Q: What surface of the target does the binder cover?

A: The target is a mycobacterial protein with a pyridoxamine 5'-phosphate oxidase N-terminal domain. The binder, a nanobody, covers a largely hydrophobic helical stretch with CDR1, CDR2 and some framework, while CDR3 reaches the neighboring strands. All structures and outcomes here are computed predictions, and real binding may differ.

Q: The target sequence is: MGANLPVPTFDEVCAAKYVLLTTYTKDGRAKPAAVWAAPEDGELLVWTETTSWKVRRIRNTPRVSLAICDVRGKVRSGEIEGTARVLDTEGTQRARAAITRKYGLLGWVLVKASVVRRGSSGTIGLAVTA

The starting nanobody, numbered sequentially rather than by an antibody scheme, is: QVQLQESGGGLVQAGGSLRLSCAASGRTFGIIAMGWFRQAPGKEREFVATILWADGSTYYTDSVKGRFTISRDNAKNTVYLQMNSLKPDDTAVYYCAAIKLLGPSIDAGNYIQYWGQGTQVTVSS

Modelled complex:
């Protein structure tokens, strides 16, 4: 959990290397995942697989929680609440670009290789505001 | 577990050429890219070039474009860096790197980056 850890600001979450994004089922069960995330224009852009359960959950329940974590999802901060939306094709390109800027060569390789393997529609962006 | 072995470094005069090789061995299934970084004395390690495994797309840092060419031999899990028109500023230890995905998900935590031991390239004026 992380109940004893300081609650971060949204800006601190945006600056963190890895973010724990918690989405919720219809009946309120929490589903956390470590995500690729990068800031742009006051939003946190997330890049993930189009068919993932987190995308489906956000379409139904846009309320999310954010925390700072390590690459494996171990919590390093308290949580803040946010609202997520699924991005269209243009927004998804912005998310890919933001991931590339933040994670450098690793980000570029991951995004490019995924497009080659899955096509451009196989991954999708999310935008989170708090 | 992936092991990367660089070779081909050495001493060369400015304007000369060298060809570096990097062979990947071990559990190489899932490698999605290989490439080169370099580190000059007193500087941070910097990206040089990369090649995607699936389609052969390449990417270079600006200071080496037109002079360096990365290529691959998929059958041997080997990448090459052809370095032409070498300058003293290219002097560095050159490290091979590989990026491997652990499974089908692209979410964070599903990748590993491996490094070789490095090979010295020295360009004299």
């Amino acid at each position: 959990m992380g109940a004893n850890l300081p609650v971060p600001t949204f800006d601190e979450v945006c600056a963190a290397k890895y973010v724990l994004l918690t989405t919720y089922t219809k009946d309120g069960r929490a589903k956390p995942a470590a995500v690729w995330a990068a800031p742009e224009d006051g939003e946190l852009l997330v890049w993930t697989e189009t068919t993932s359960w987190k995308v489906r959950r956000i379409r139904n329940t846009p309320r999310v929680s954010l925390a700072i974590c390590d690459v494996r999802g171990k919590v390093r901060s308290g949580e803040i609440e946010g609202t997520a939306r699924v991005l269209d094709t243009e927004g998804t390109q912005r998310a890919r670009a933001a991931i590339t800027r933040k994670y450098g060569l690793l980000g570029w390789v991951l995004v490019k290789a995924s497009v080659v393997r899955r096509g451009s529609s196989g991954t999708i962006g999310l935008a989170v505001t708090a | 577990q992936v092991q990367l072995q660089e070779s081909g470094g050495g001493l060369v005069q400015a304007g000369g050429s060298l060809r570096l090789s990097c062979a990947a061995s071990g559990r190489t299934f899932g490698i999605i890219a290989m490439g080169w970084f370099r580190q000059a004395p007193g500087k941070e390690r910097e990206f040089v070039a990369t090649i995607l495994w699936a389609d052969g797309s390449t990417y270079y840092t600006d200071s080496v474009k037109g002079r360096f060419t990365i290529s691959r031999d998929n059958a041997k899990n080997t990448v090459y860096l052809q370095m032409n028109s070498l300058k003293p500023d290219d002097t560095a230890v050159y490290y091979c790197a590989a990026i491997k995905l652990l499974g089908p998900s692209i979410d964070a935590g599903n990748y590993i980056q491996y490094w070789g031991q490095g090979t010295q390239v020295t360009v004299s004026s």

What does serine 57 to asparagine do in CDR2?

A: Ser57 only grazes the target's Lys112. The variant is predicted to bind worse and has no reliable pose. So faint a contact does not explain the loss.

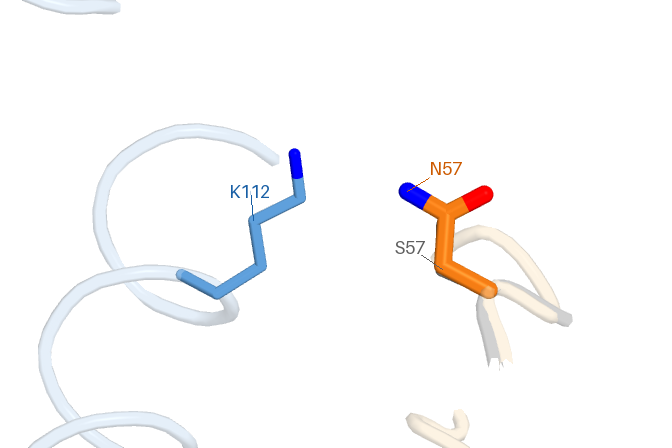
Serine 57 to asparagine, overlaid on the earlier pose, with the old side chain gray, the new one orange and the target's Lys112 blue. Only one of the repeated predictions is pictured each time, with dashes for its possible hydrogen bonds; the discussion ignores those that don't recur across predictions.

Q: What about isoleucine 106 to valine, in CDR3?

A: Ile106 packs against the target's Trp47, Thr48 and Glu49, and its backbone hydrogen-bonds to Trp36 and Glu49. Predicted binding is about the same. Valine keeps these contacts and also touches Thr123, so a smaller branched hydrophobe seems adequate.

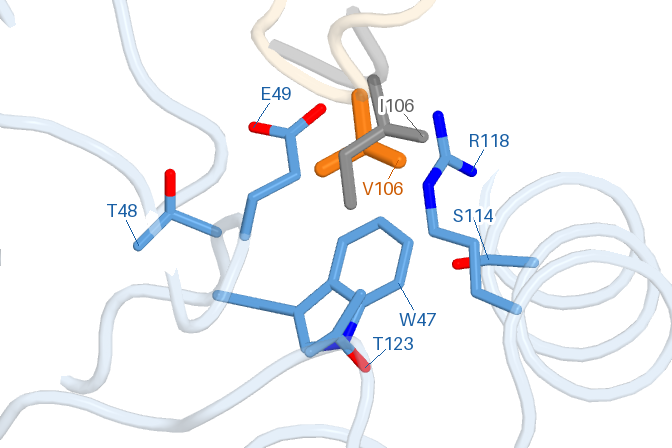
Isoleucine 106 to valine, with the target's Trp47, Thr48, Glu49 and Thr123.

Q: And serine 105 to asparagine?

A: Ser105 brushes the target's Glu49. The substitution is expected to make little difference. Asparagine only skims Glu49 and Arg118, apparently adding nothing substantial.

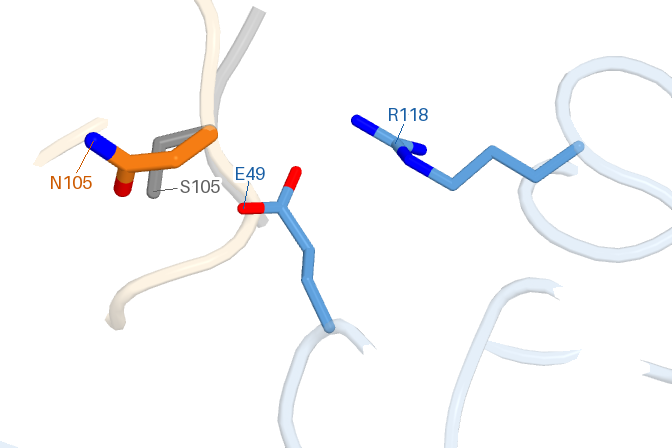
Serine 105 to asparagine, beside the target's Glu49 and Arg118.

Q: How does glycine 109 to phenylalanine fare?

A: This CDR3 glycine lightly touches the target's Val71. The substitution is expected to hurt, and the pose becomes uncertain. A large ring may not fit where the loop runs close to the target.

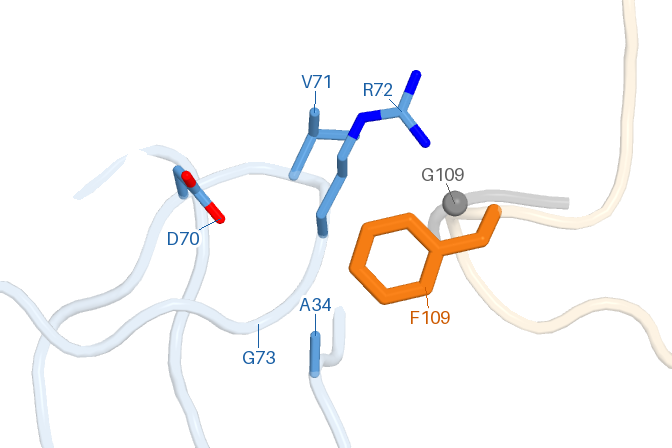
Glycine 109 to phenylalanine, near the target's Ala34, Val71 and Arg72.

Q: What happens with leucine 52 to aspartate?

A: Leu52, in CDR2, rests on Trp108, Val109 and Lys112 of the target's helix. With aspartate, the nanobody is predicted to bind worse, with no dependable pose. Burying a charge on this greasy patch probably costs more than the nearby lysine can repay.

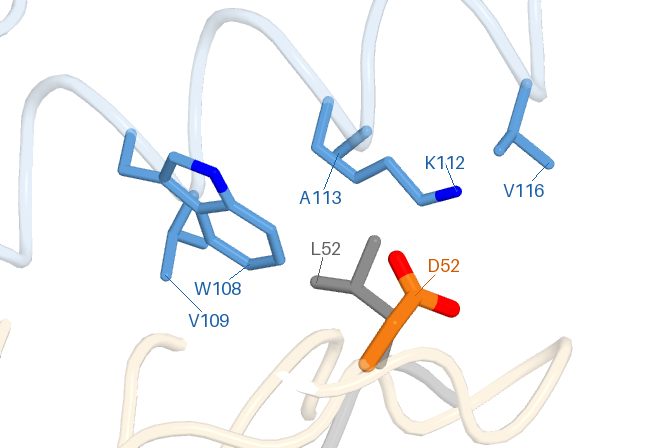
Leucine 52 to aspartate, with the target's Trp108, Val109 and Lys112.

Q: And tyrosine 59 to tryptophan?

A: Tyr59, also in CDR2, lies against the target's Trp108. No real change in binding is predicted. The larger ring also reaches Leu105, and the nanobody's Thr50 now meets Trp108, but these extra contacts bring no evident benefit.

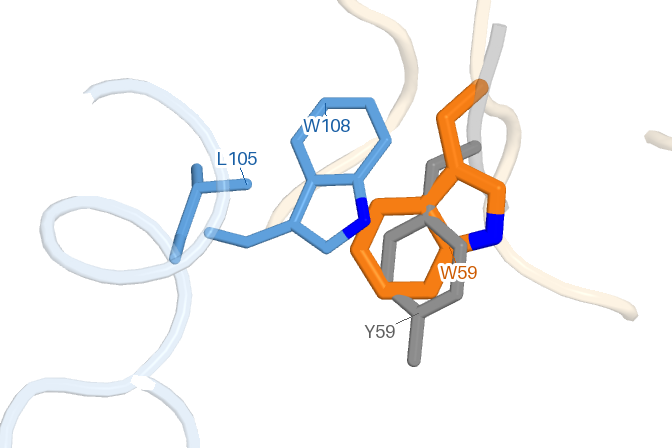
Tyrosine 59 to tryptophan, with the target's Leu105 and Trp108.

Q: What about tyrosine 59 to phenylalanine?

A: Again the starting contact is with the target's Trp108, and predicted binding stays level. Phenylalanine keeps that packing, suggesting that the hydroxyl is dispensable and any of these aromatic rings will do.

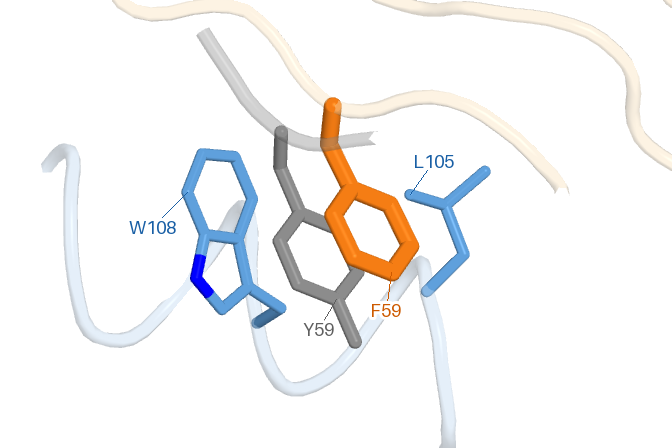
Tyrosine 59 to phenylalanine, with the target's Leu105 and Trp108.

Q: What does serine 105 to tyrosine do?

A: Ser105 has just its glancing contact with the target's Glu49. Tyrosine is expected to hurt, and leaves the pose unresolved. Since asparagine is tolerated, the ring's bulk may be the problem.

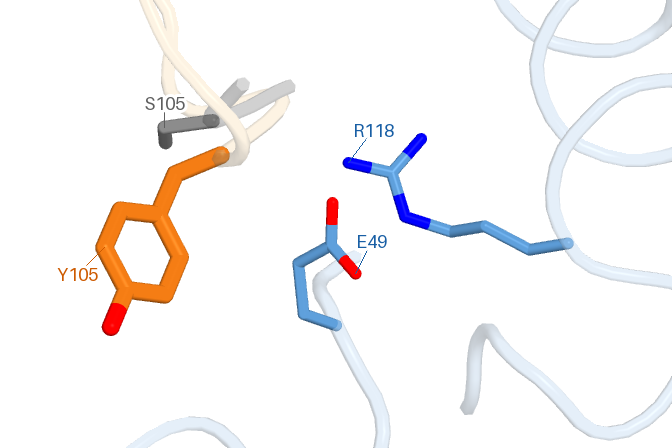
Serine 105 to tyrosine, beside the target's Glu49 and Arg118.

Q: And leucine 52 to isoleucine?

A: Leu52 sits on the target's Trp108, Val109 and Lys112. This variant is predicted to bind better and becomes the best design so far. Isoleucine keeps those contacts and adds Ala113, while the nanobody's Tyr111 gains a backbone hydrogen bond to the target's Arg72. Its different branching probably fits the helix more closely while preserving the hydrophobic character that aspartate removes.

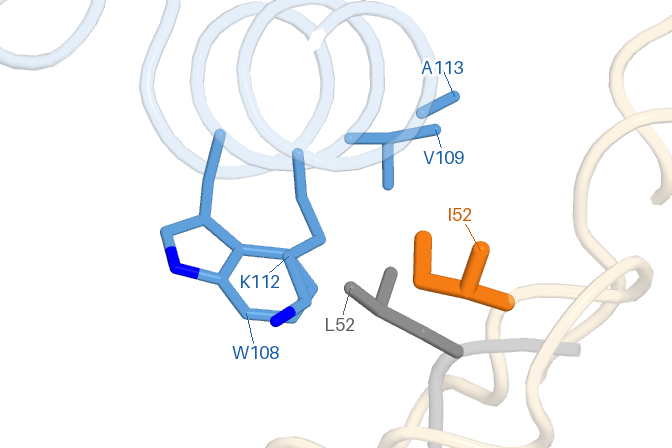
Leucine 52 to isoleucine, with the target's Trp108, Val109, Lys112 and Ala113.

Q: With Ile52 in place, how does leucine 101 to arginine fare?

A: Leu101, in CDR3, grazes the target's Arg117. The substitution is expected to hurt. The new arginine lies against Arg117, so repulsion is a likely cause. The nanobody's Tyr111 gains contact with the target's Leu110 but loses its bond to Arg72, and Ala108 stops packing against the target's Ala34.

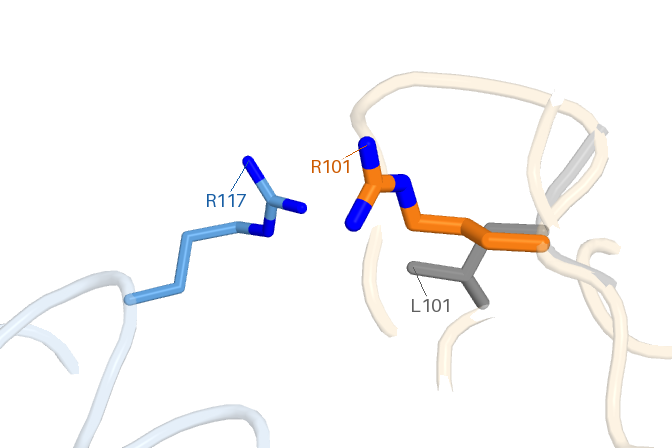
Leucine 101 to arginine, beside the target's Arg117.

Q: What about alanine 33 to serine, leucine 101 to arginine and aspartate 107 to glutamate together?

A: Ala33, in CDR1, now just brushes the target's Val109, and Leu101 grazes Arg117. Asp107 hydrogen-bonds to the target's Thr48 and forms a salt bridge with Lys54, though it lies near the like-charged Glu49. The combination is predicted to bind worse. Ser33 packs against Val109, and Glu107 keeps the salt bridge but loses the Thr48 bond. Arg101 again meets Arg117, which could account for the loss by itself.

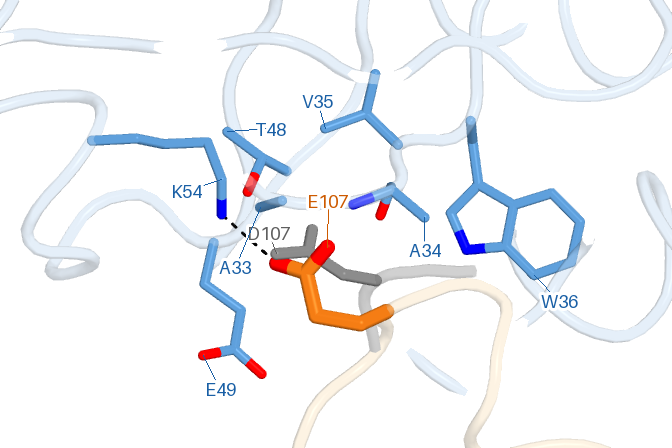
Aspartate 107 to glutamate, with the target's Thr48, Glu49 and Lys54.

Q: And alanine 33 to arginine, serine 57 to arginine and isoleucine 99 to valine?

A: Ala33 and Ser57 lightly touch the target's Val109 and Lys112, respectively, and Ile99 in CDR3 packs against Val109. This trial is expected to hurt greatly, and no trustworthy pose emerges. Arginines might crowd the helix or repel Lys112, but the substitutions cannot be judged separately.

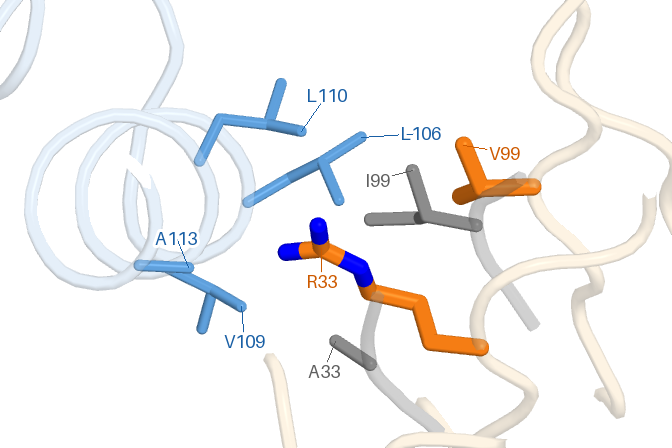
Alanine 33 to arginine and isoleucine 99 to valine, with the target's Leu106, Val109, Leu110 and Ala113.

Q: What does alanine 33 to serine do alone?

A: Ala33 makes only slight contact with the target's Val109. Serine is expected to help, and joins Ile52 in the best design so far. It packs against Val109, perhaps filling a small gap. The earlier loss in the trial containing Ser33 therefore probably comes from the accompanying substitutions.

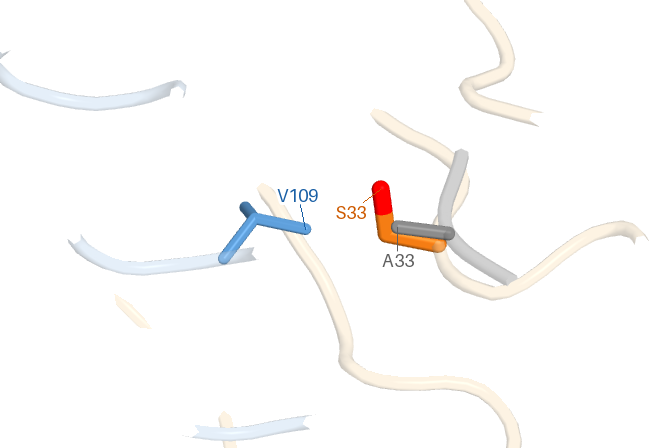
Alanine 33 to serine, beside the target's Val109.

Q: How about isoleucine 106 to histidine?

A: Ile106 now rests against the target's Trp47, Thr48, Glu49 and Thr123. The histidine variant is predicted to bind worse. It keeps the backbone bonds, reaches Ser114 and hydrogen-bonds to Arg118, but leaves Thr48 and Thr123. The nanobody's Tyr111 also loses its bond to Arg72. A flat, polar ring seems to suit this pocket less well than isoleucine or valine.

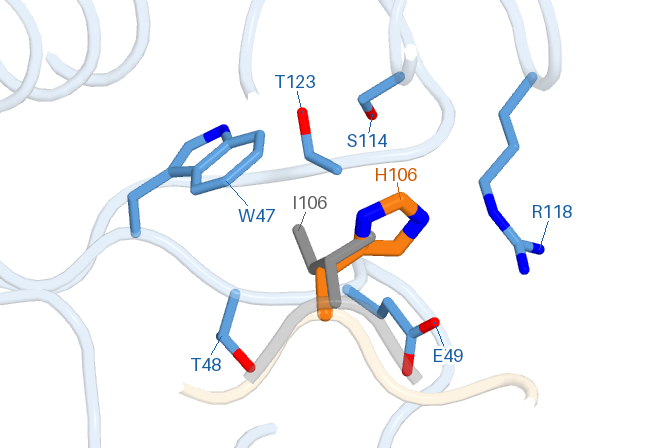
Isoleucine 106 to histidine, with the target's Trp47, Thr48, Glu49, Ser114, Arg118 and Thr123.

Q: And serine 57 to proline, isoleucine 106 to threonine and isoleucine 112 to alanine?

A: Ser57 now hydrogen-bonds to the target's Lys112, Ile106 occupies the same pocket, and Ile112 in CDR3 skims Arg72. Together the substitutions are expected to hurt. Pro57 trades the hydrogen bond for contact with Val116, Thr106 gains a bond to Glu49 but leaves Thr48 and Thr123, and Ala112 has no lasting contact. The nanobody's Ile32, Ser33 and Asp55 also lose packing on the helix. The loss may be shared among the substitutions.

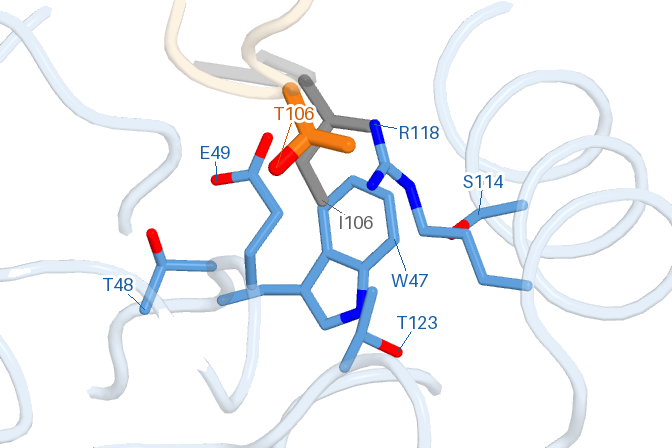
Isoleucine 106 to threonine, with the target's Trp47, Thr48, Glu49 and Thr123.

Q: What about alanine 108 to proline, glycine 109 to alanine and isoleucine 112 to tyrosine?

A: Ala108 packs against the target's Tyr18, Ala34, Val35 and Trp36, with a backbone bond to Ala34. Gly109 pairs its backbone with Val71, and Ile112 grazes Arg72. The variant is predicted to bind better, and all three substitutions are carried forward.

Pro108 gives up the Ala34 bond but keeps the packing and adds Val71. Ala109 keeps the Val71 pairing, both residues gain backbone hydrogen bonds to Arg72, and Tyr112 lies against that arginine. Elsewhere, the nanobody's Ile99 and Tyr111 lose packing on Leu106 and Val71, respectively. Proline and alanine may stiffen the loop in a favorable shape, though no single substitution can take the credit.

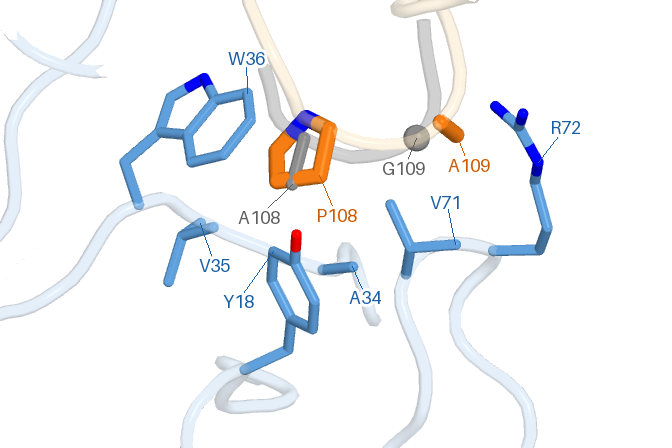
Alanine 108 to proline and glycine 109 to alanine, with the target's Tyr18, Ala34, Val35, Trp36, Val71 and Arg72.

Q: And serine 105 to asparagine, proline 108 to tyrosine and tyrosine 111 to phenylalanine?

A: Ser105 brushes the target's Glu49, and Pro108 nestles among Tyr18, Ala34, Val35, Trp36 and Val71. Tyr111 packs against Trp36 and Leu106 and has a backbone bond to Arg72. This design is predicted to bind far worse. Asn105 still grazes Glu49, but Tyr108 makes no stable contact and Phe111 retains only Leu106. The nanobody's Asp107 and Ala109 lose their hydrogen bonds too. Tyrosine plausibly overfills the proline's site and dislodges the loop, although this trial does not isolate it.

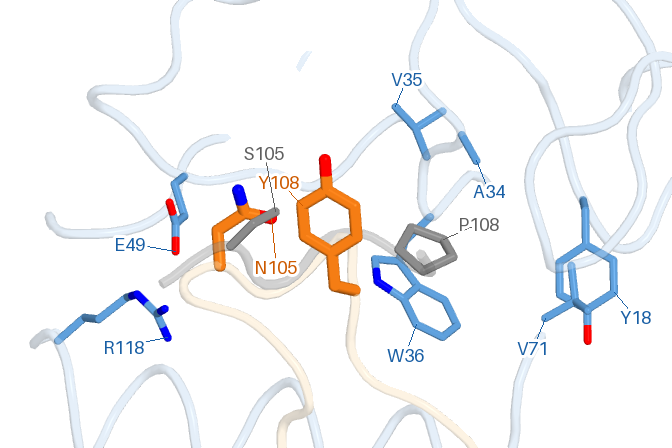
Proline 108 to tyrosine and serine 105 to asparagine, with the target's Tyr18, Ala34, Val35, Trp36, Glu49 and Val71.

Q: Which design is best overall?

A: The one carrying Ser33, Ile52, Pro108, Ala109 and Tyr112. It has a confidently modelled interface and is predicted to bind far better than the start.

Its sequence is: QVQLQESGGGLVQAGGSLRLSCAASGRTFGIISMGWFRQAPGKEREFVATIIWADGSTYYTDSVKGRFTISRDNAKNTVYLQMNSLKPDDTAVYYCAAIKLLGPSIDPANYYQYWGQGTQVTVSS

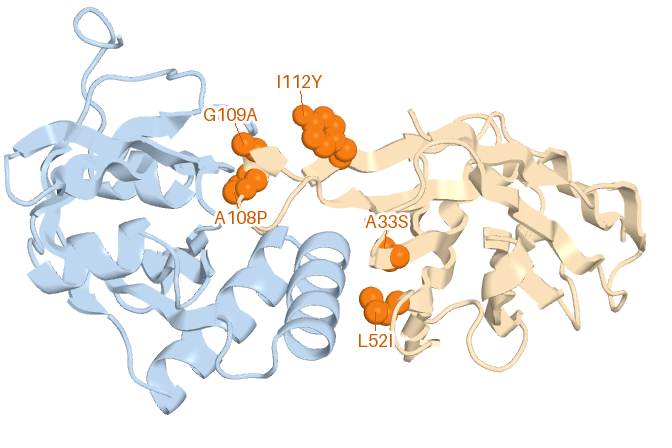
The final complex, with the target pale blue, the nanobody pale orange and side chains that differ from the start as orange spheres.

Q: What does this target want from a binder?

A: On the target's helix, from Leu105 to Val116, the predictions favor close, mostly hydrophobic packing: isoleucine at binder position 52, an aromatic ring at 59 and a small serine at 33, supported by Ile32, Phe47 and Ile99.

In CDR3, they favor a branched hydrophobe at 106 against the target's Trp47, with Asp107 retained for Thr48 and Lys54. Compact Pro108 and Ala109, together with Tyr111 and Tyr112, suit the surface around the target's Trp36, Val71 and Arg72, where backbone hydrogen bonds help hold the loop.

They disfavor aspartate at binder position 52, asparagine at 57, arginine at 101, histidine at 106, and bulky rings at 105, 109 and probably 108.